Antibody Fv design against an archaeal ASCH domain-containing protein

The target is an ASCH domain-containing protein from Archaea: MERINFDSEFVERIINGEKITTVRRGIKSYPVGRIVELTANGERFALAKVKKVVVKRVRELTDEDAIRDGFKSREELISALKRIYGDIRDDEFVTVVHFEVVK

The starting Fv, with VH and VL each numbered sequentially, is: VH: QVQLVQSGAEVKKPGASVKVSCKASGYTNDILRTNWVRQAPGQGLEWMGWIRPIFGSTNYAQKVQGRVTMTADTSTSTAYMDLRSLRSDDTAVYYCARKRVRDSGKYHRGMAVWGQGTTVTVSS VL: DIVMTQTPLSLSVTPGQPASISCKSSQSLTYFNLYTLLYWYLQKPGQPPQLLIYEVSNRFSGVPDRFSGSGSGTDFTLKISRVEAEDVGIYYCMQLDLVTATFGQGTKVEIK

All structures and binding outcomes here are computed predictions, not measurements.

Round 1 makes VH V101→R in CDR-H3, where the valine has no steady target contact. With this replacement, the binder likely ranks above the starting design in predicted binding, and the arginine is kept. It grazes target E18, I67 and F71, so its reach and its charge near E18 may help.

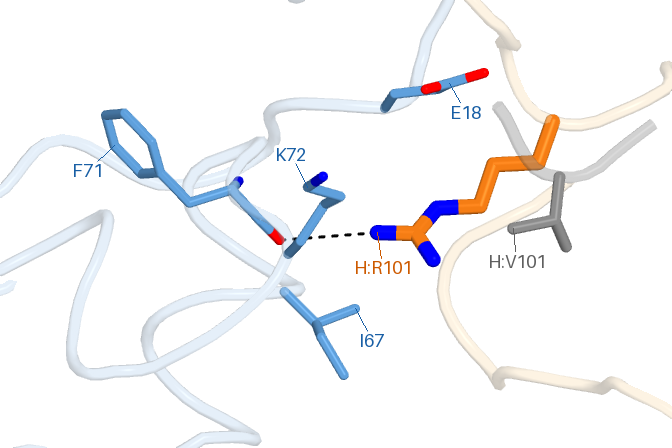
VH V101→R beside target E18, I67, F71 and K72, with the old side chain gray, the new one orange and target residues blue. Dashes in these pictures mark polar contacts in a single prediction; the text counts only contacts that most of the models share.

Round 2 tries VH W50→K/R52→N/R102→D and VL Y35→N. VH W50 and R52 meet target E100, the arginine through a salt bridge. VH R102 pairs with target E18, and VL Y35 rests on target I15. The variant's predicted affinity is far lower than that of the best design so far. No reliable pose emerges, perhaps because so many contacting side chains go at once.

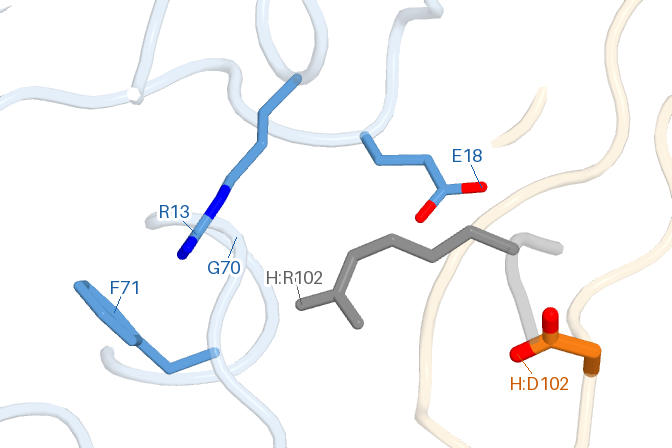
VH R102→D, overlaid on the earlier design's pose, with target R13, E18, G70 and F71.

Round 3 makes VL L34→R at a CDR-L1 position without lasting target contact. Predicted affinity stands about level with that of the best design so far, and the replacement is set aside. The arginine finds no steady partner either, which probably explains the indifference.

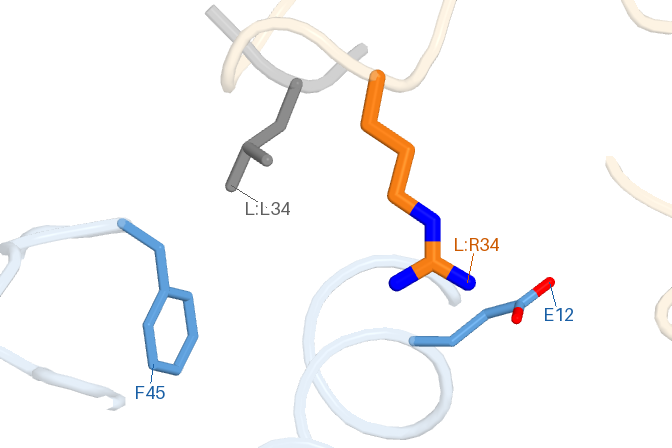
VL L34→R near target E12 and F45.

Round 4 tests VH R33→Y in CDR-H1, where the arginine hydrogen-bonds to the backbone of target V101. The predicted consequence is roughly preserved binding, and the arginine stays. The tyrosine holds no contact and VH W50 leaves target E100, but new interactions may compensate, including a salt bridge from VL D97 to target K103.

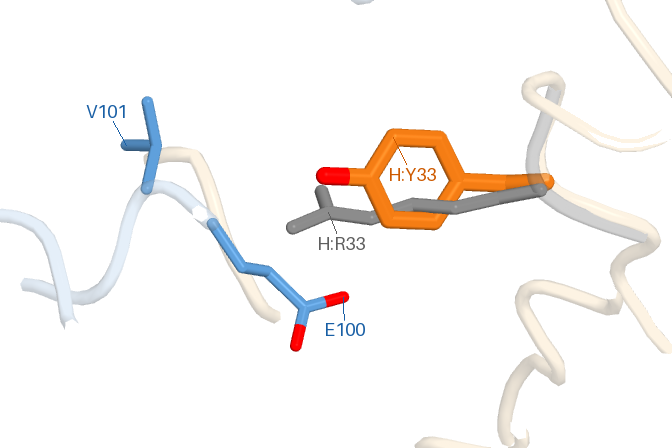
VH R33→Y with target E100 and V101.

Round 5 combines VH Y27→V/F55→Q/R109→M and VL Y35→F. VH Y27 brushes target I67, and VH F55 lies against target I20, K51, H98, F99 and E100. VH R109 forms a salt bridge with target E12, and VL Y35 touches target I15. With these, the binder likely ranks below the best design so far in predicted binding. The glutamine keeps only target I20 and E100, and the valine and methionine disengage. These losses may outweigh the wider contact of VL F35 with target V11, E12 and I15.

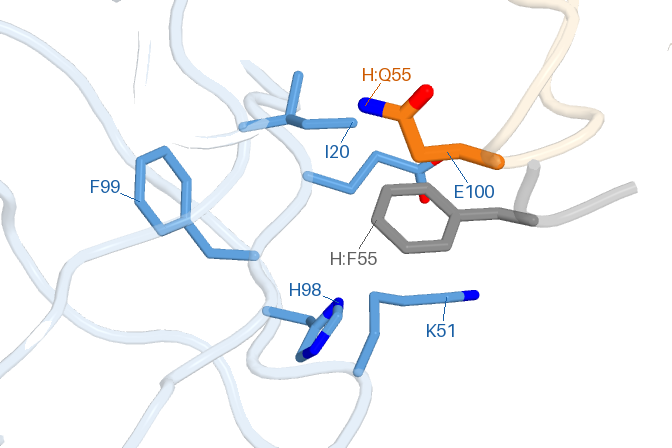
VH F55→Q with target I20, K51, H98, F99 and E100.

Round 6 tries VH Y27→G/F55→L/R101→L and VL L98→R. The VH sites are those described above, and VL L98, in CDR-L3, sits against target I15, V101 and K103. Modelled affinity is far lower than that of the best design so far. The pose is too uncertain to interpret, though arginine seems ill suited to a greasy patch bordered by lysine.

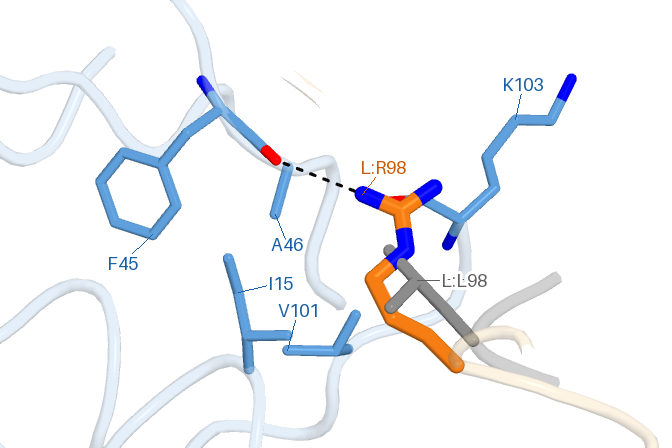
VL L98→R with target I15, F45, A46, V101 and K103.

Round 7 makes VH T34→I and VL L34→R/Y35→F/L37→F. Of the old residues, only VL Y35 has a steady contact, with target I15. Predicted affinity stands above that of the best design so far, and all four are carried forward. VL F35 covers target V11, E12 and I15, VL F37 joins it at I15, VL R34 skims target S8, and VH I34 makes no contact. Better nonpolar packing on this helix is plausible, but no single replacement can be credited.

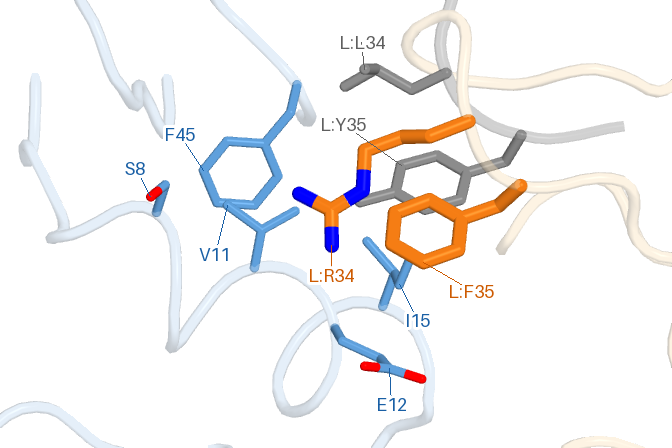
VL Y35→F/L34→R with target S8, V11, E12, I15 and F45.

Round 8 combines VH S57→Y/R102→N and VL F32→I/F35→R. VH S57 hydrogen-bonds to target E100 and VH R102 makes a backbone bond with target E18. VL F32 touches target I15 and F45, while VL F35 covers the helix. The predicted consequence is greatly weakened binding. VL R35 gains a salt bridge to target E12, but aromatic cover of I15 shrinks and VH Y57 lacks the serine's bond, either of which may cost more.

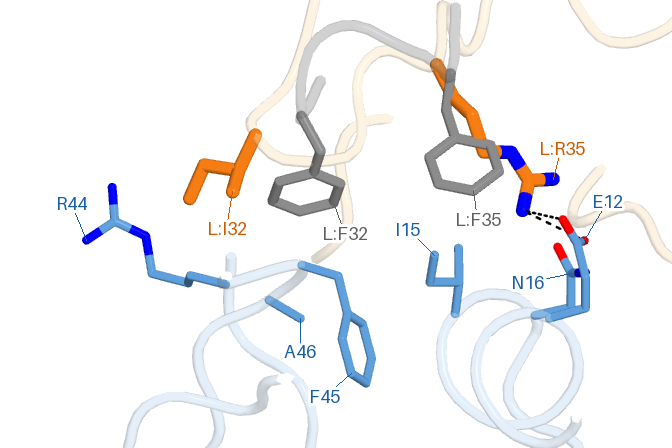
VL F32→I/F35→R, the old binder overlaid on the new pose, with target E12, I15, N16, R44, F45 and A46.

Round 9 tries VH L32→W/I54→P/R102→F and VL F32→A. VH L32 grazes target G17 and E18, VH I54 contacts target I20 and R68, and the other two sit as in round 8. With these, the binder likely ranks far below the best design so far in predicted binding. VH W32 bonds to the backbone of target G17 and VH F102 meets target K72, but the proline and alanine touch nothing steadily. Lost packing may dominate.

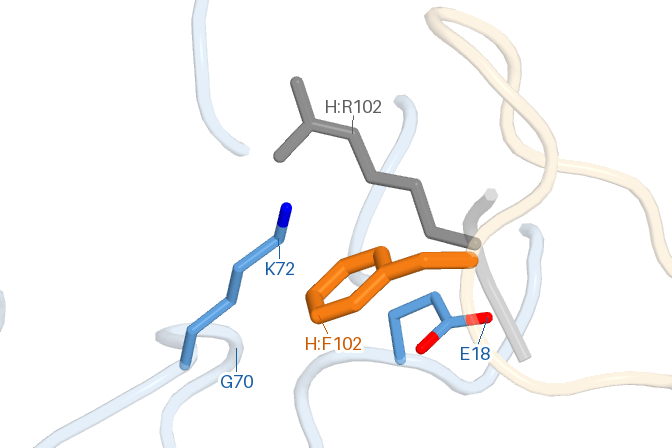
VH R102→F with target E18, G70 and K72.

Round 10 makes VH F55→W and VL F35→I/F37→L/L98→I. VH F55 occupies the patch around target I20 and H98, and all three VL residues touch target I15. Predicted affinity is far lower than that of the best design so far. The tryptophan keeps the same neighbors, but VL L37 and I98 both leave I15, and VH R33 and W50 release target E100. Uncovering I15 is one likely contributor.

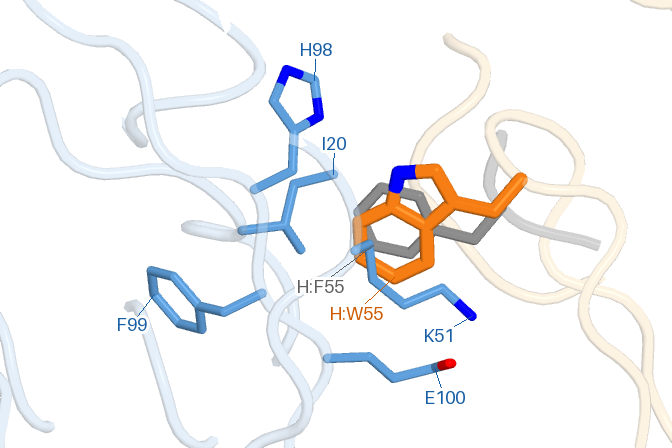
VH F55→W with target I20, K51, H98, F99 and E100.

Round 11 pairs VH R52→F with VL F35→M. The arginine, in CDR-H2, forms a salt bridge with target E100, bonds to the backbone of G17 and touches I20, while VL F35 spans target V11, E12 and I15. Computed affinity stands below that of the best design so far. VH F52 merely leans on target E100 and VL M35 retains only I15, so lost polar bonds and reduced cover could both matter.

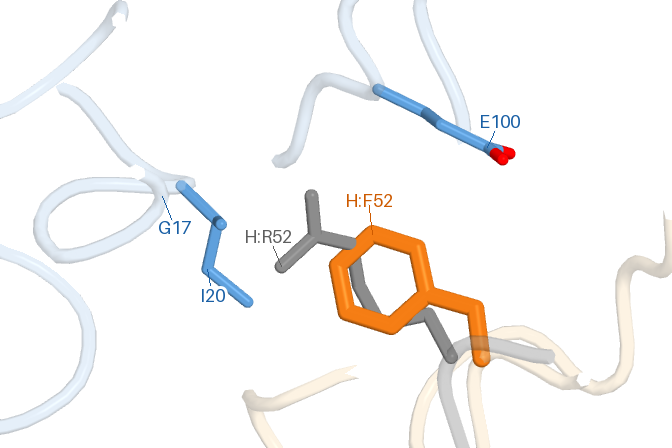
VH R52→F with target G17, I20 and E100.

Round 12 tests VH F55→Y/D103→Y. The phenylalanine fills the patch around target I20 and H98, while the aspartate has no steady contact. The predicted consequence is strengthened binding, and both are kept. VH Y55 still lies against target I20, K51 and H98 and adds hydrogen bonds to H98 and the I20 backbone. VH Y103 makes no contact, so those bonds are the likelier cause, though neither replacement is tested alone.

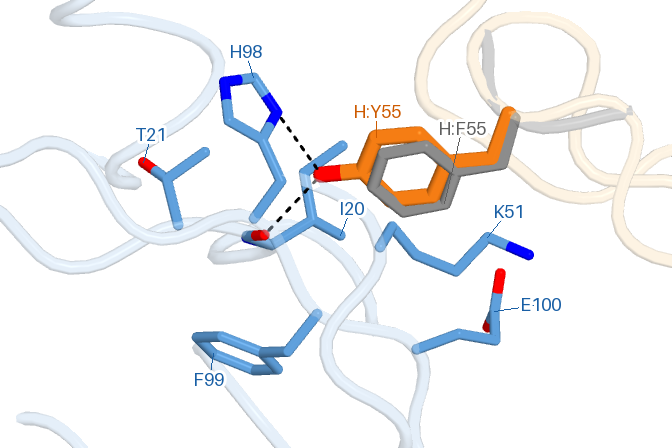
VH F55→Y with target I20, T21, K51, H98, F99 and E100.

Round 13 makes VH Y55→W/R109→Y. VH Y55 holds the bonds just described, and VH R109 now bonds to the backbone of target I15 and touches N16. With these, the binder likely ranks far below the best design so far in predicted binding. The tryptophan covers the patch without hydrogen bonds, VH Y109 disengages, and VH R52 loses target G17. Bulk apparently cannot stand in for these polar contacts.

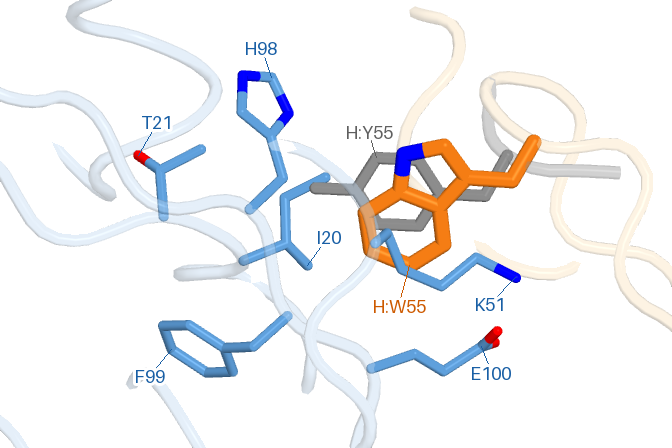
VH Y55→W with target I20, T21, K51, H98, F99 and E100.

Round 14 tries VH Y107→L in CDR-H3. The tyrosine lies along target E12, R13, N16 and E18 and hydrogen-bonds to R13. Predicted affinity is about the same as that of the best design so far, which keeps its tyrosine. Leucine still meets target E12, R13 and N16, suggesting that packing matters more here than the bond.

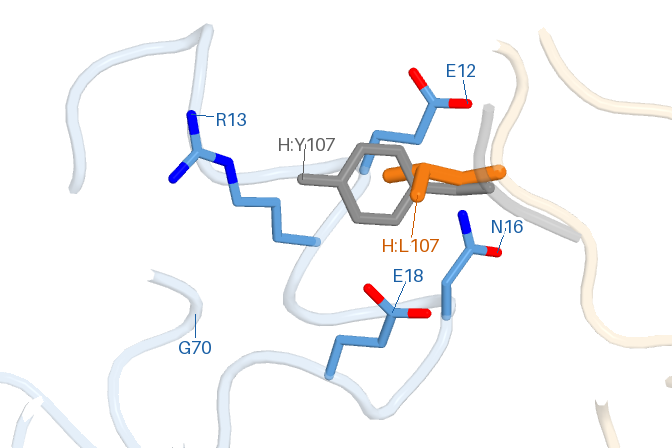
VH Y107→L with target E12, R13, N16, E18 and G70.

Round 15 makes VL F32→R, replacing a ring that rests on target F45. Predicted affinity stands below that of the best design so far. The arginine touches target R44 and F45, while VH R33 and W50 lose target E100 and VH R52 loses G17. A positive charge beside R44, in place of an aromatic pairing, may unsettle the pose.

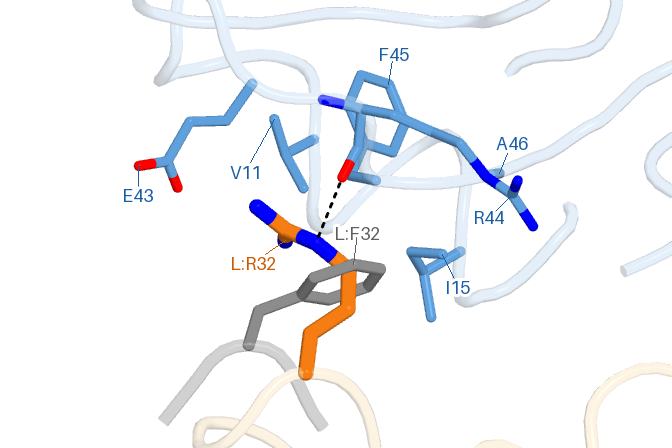
VL F32→R with target V11, I15, E43, R44, F45 and A46.

Round 16 combines VH L32→H/R52→K/Y55→N and VL F32→L. VH L32 grazes target G17 and E18, VH R52 links target G17 and E100, VH Y55 bonds to target I20 and H98, and VL F32 meets target F45. The predicted consequence is greatly weakened binding. The histidine and leucine keep the old contacts. The lysine retains the salt bridge but loses G17, and the asparagine only skims target K51 and E100, so suspicion falls on these two.

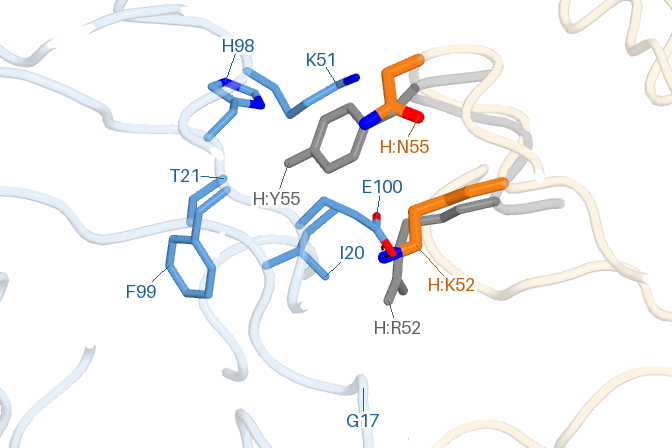
VH Y55→N/R52→K with target G17, I20, T21, K51, H98, F99 and E100.

Round 17 pairs VH R101→F with VL L98→F. The arginine brushes target E18 and I67, and the leucine contacts target I15, V101 and K103. With these, the binder likely ranks far below the best design so far in predicted binding. Both rings make more contact than their predecessors, yet VH R52 loses target G17 and I20. The added bulk may displace the binder, or the charge near E18 may be missed.

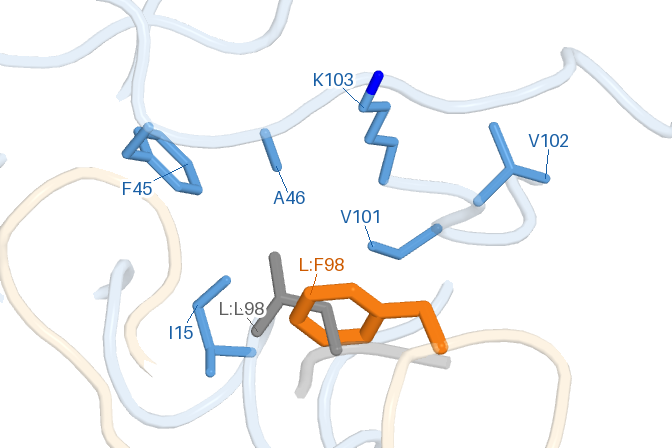
VL L98→F with target I15, F45, A46, V101, V102 and K103.

Round 18 makes VH L32→H and VL F32→W, whose old residues lightly touch target G17 and E18 and rest on target F45, respectively. Modelled affinity is far lower than that of the best design so far. The histidine keeps its light contacts, and the tryptophan spreads over target V11, A40, E43 and F45, bonding to E43 and the R44 backbone. However, VH R52 and K99 lose their bonds to the backbones of target G17 and N16, which may indicate a shifted fit.

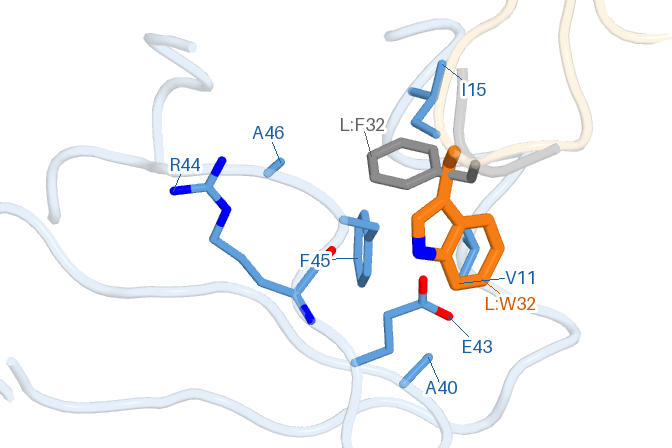
VL F32→W with target V11, I15, A40, E43, R44, F45 and A46.

The best design overall comes from round 12 and carries VH T34→I/F55→Y/V101→R/D103→Y and VL L34→R/Y35→F/L37→F. Its interface is confidently modelled, and its predicted binding is far stronger than that of the start.

Its sequence is: VH: QVQLVQSGAEVKKPGASVKVSCKASGYTNDILRINWVRQAPGQGLEWMGWIRPIYGSTNYAQKVQGRVTMTADTSTSTAYMDLRSLRSDDTAVYYCARKRRRYSGKYHRGMAVWGQGTTVTVSS VL: DIVMTQTPLSLSVTPGQPASISCKSSQSLTYFNRFTFLYWYLQKPGQPPQLLIYEVSNRFSGVPDRFSGSGSGTDFTLKISRVEAEDVGIYYCMQLDLVTATFGQGTKVEIK

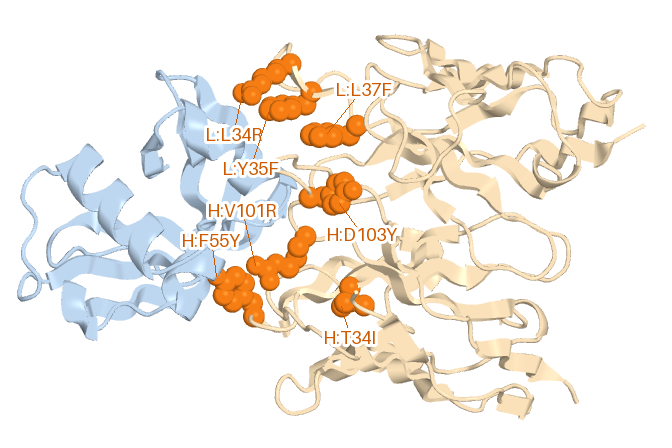
The final complex, with the target pale blue, the binder pale orange and side chains that differ from the start as orange spheres.

The predictions favor nonpolar cover of target I15 and F45, supplied by phenylalanines at VL 32, 35 and 37 and leucine at VL 98. They favor tyrosine at VH 55, bonding to target H98 and the I20 backbone, and arginine at VH 52, linking target E100 to the G17 backbone. That G17 bond disappears in many variants predicted to be weaker. Arginine is also preferred at VH 101, near target E18, and at VH 109, beside target N16, while VH I31 and I54 provide packing around target R68. VH 33 tolerates tyrosine and VH 107 tolerates leucine.

The predictions disfavor arginine at VL 32 and combinations that uncover target I15 or trade polar bonds for larger rings. Most of these preferences rest on grouped replacements, so they are less certain for individual positions.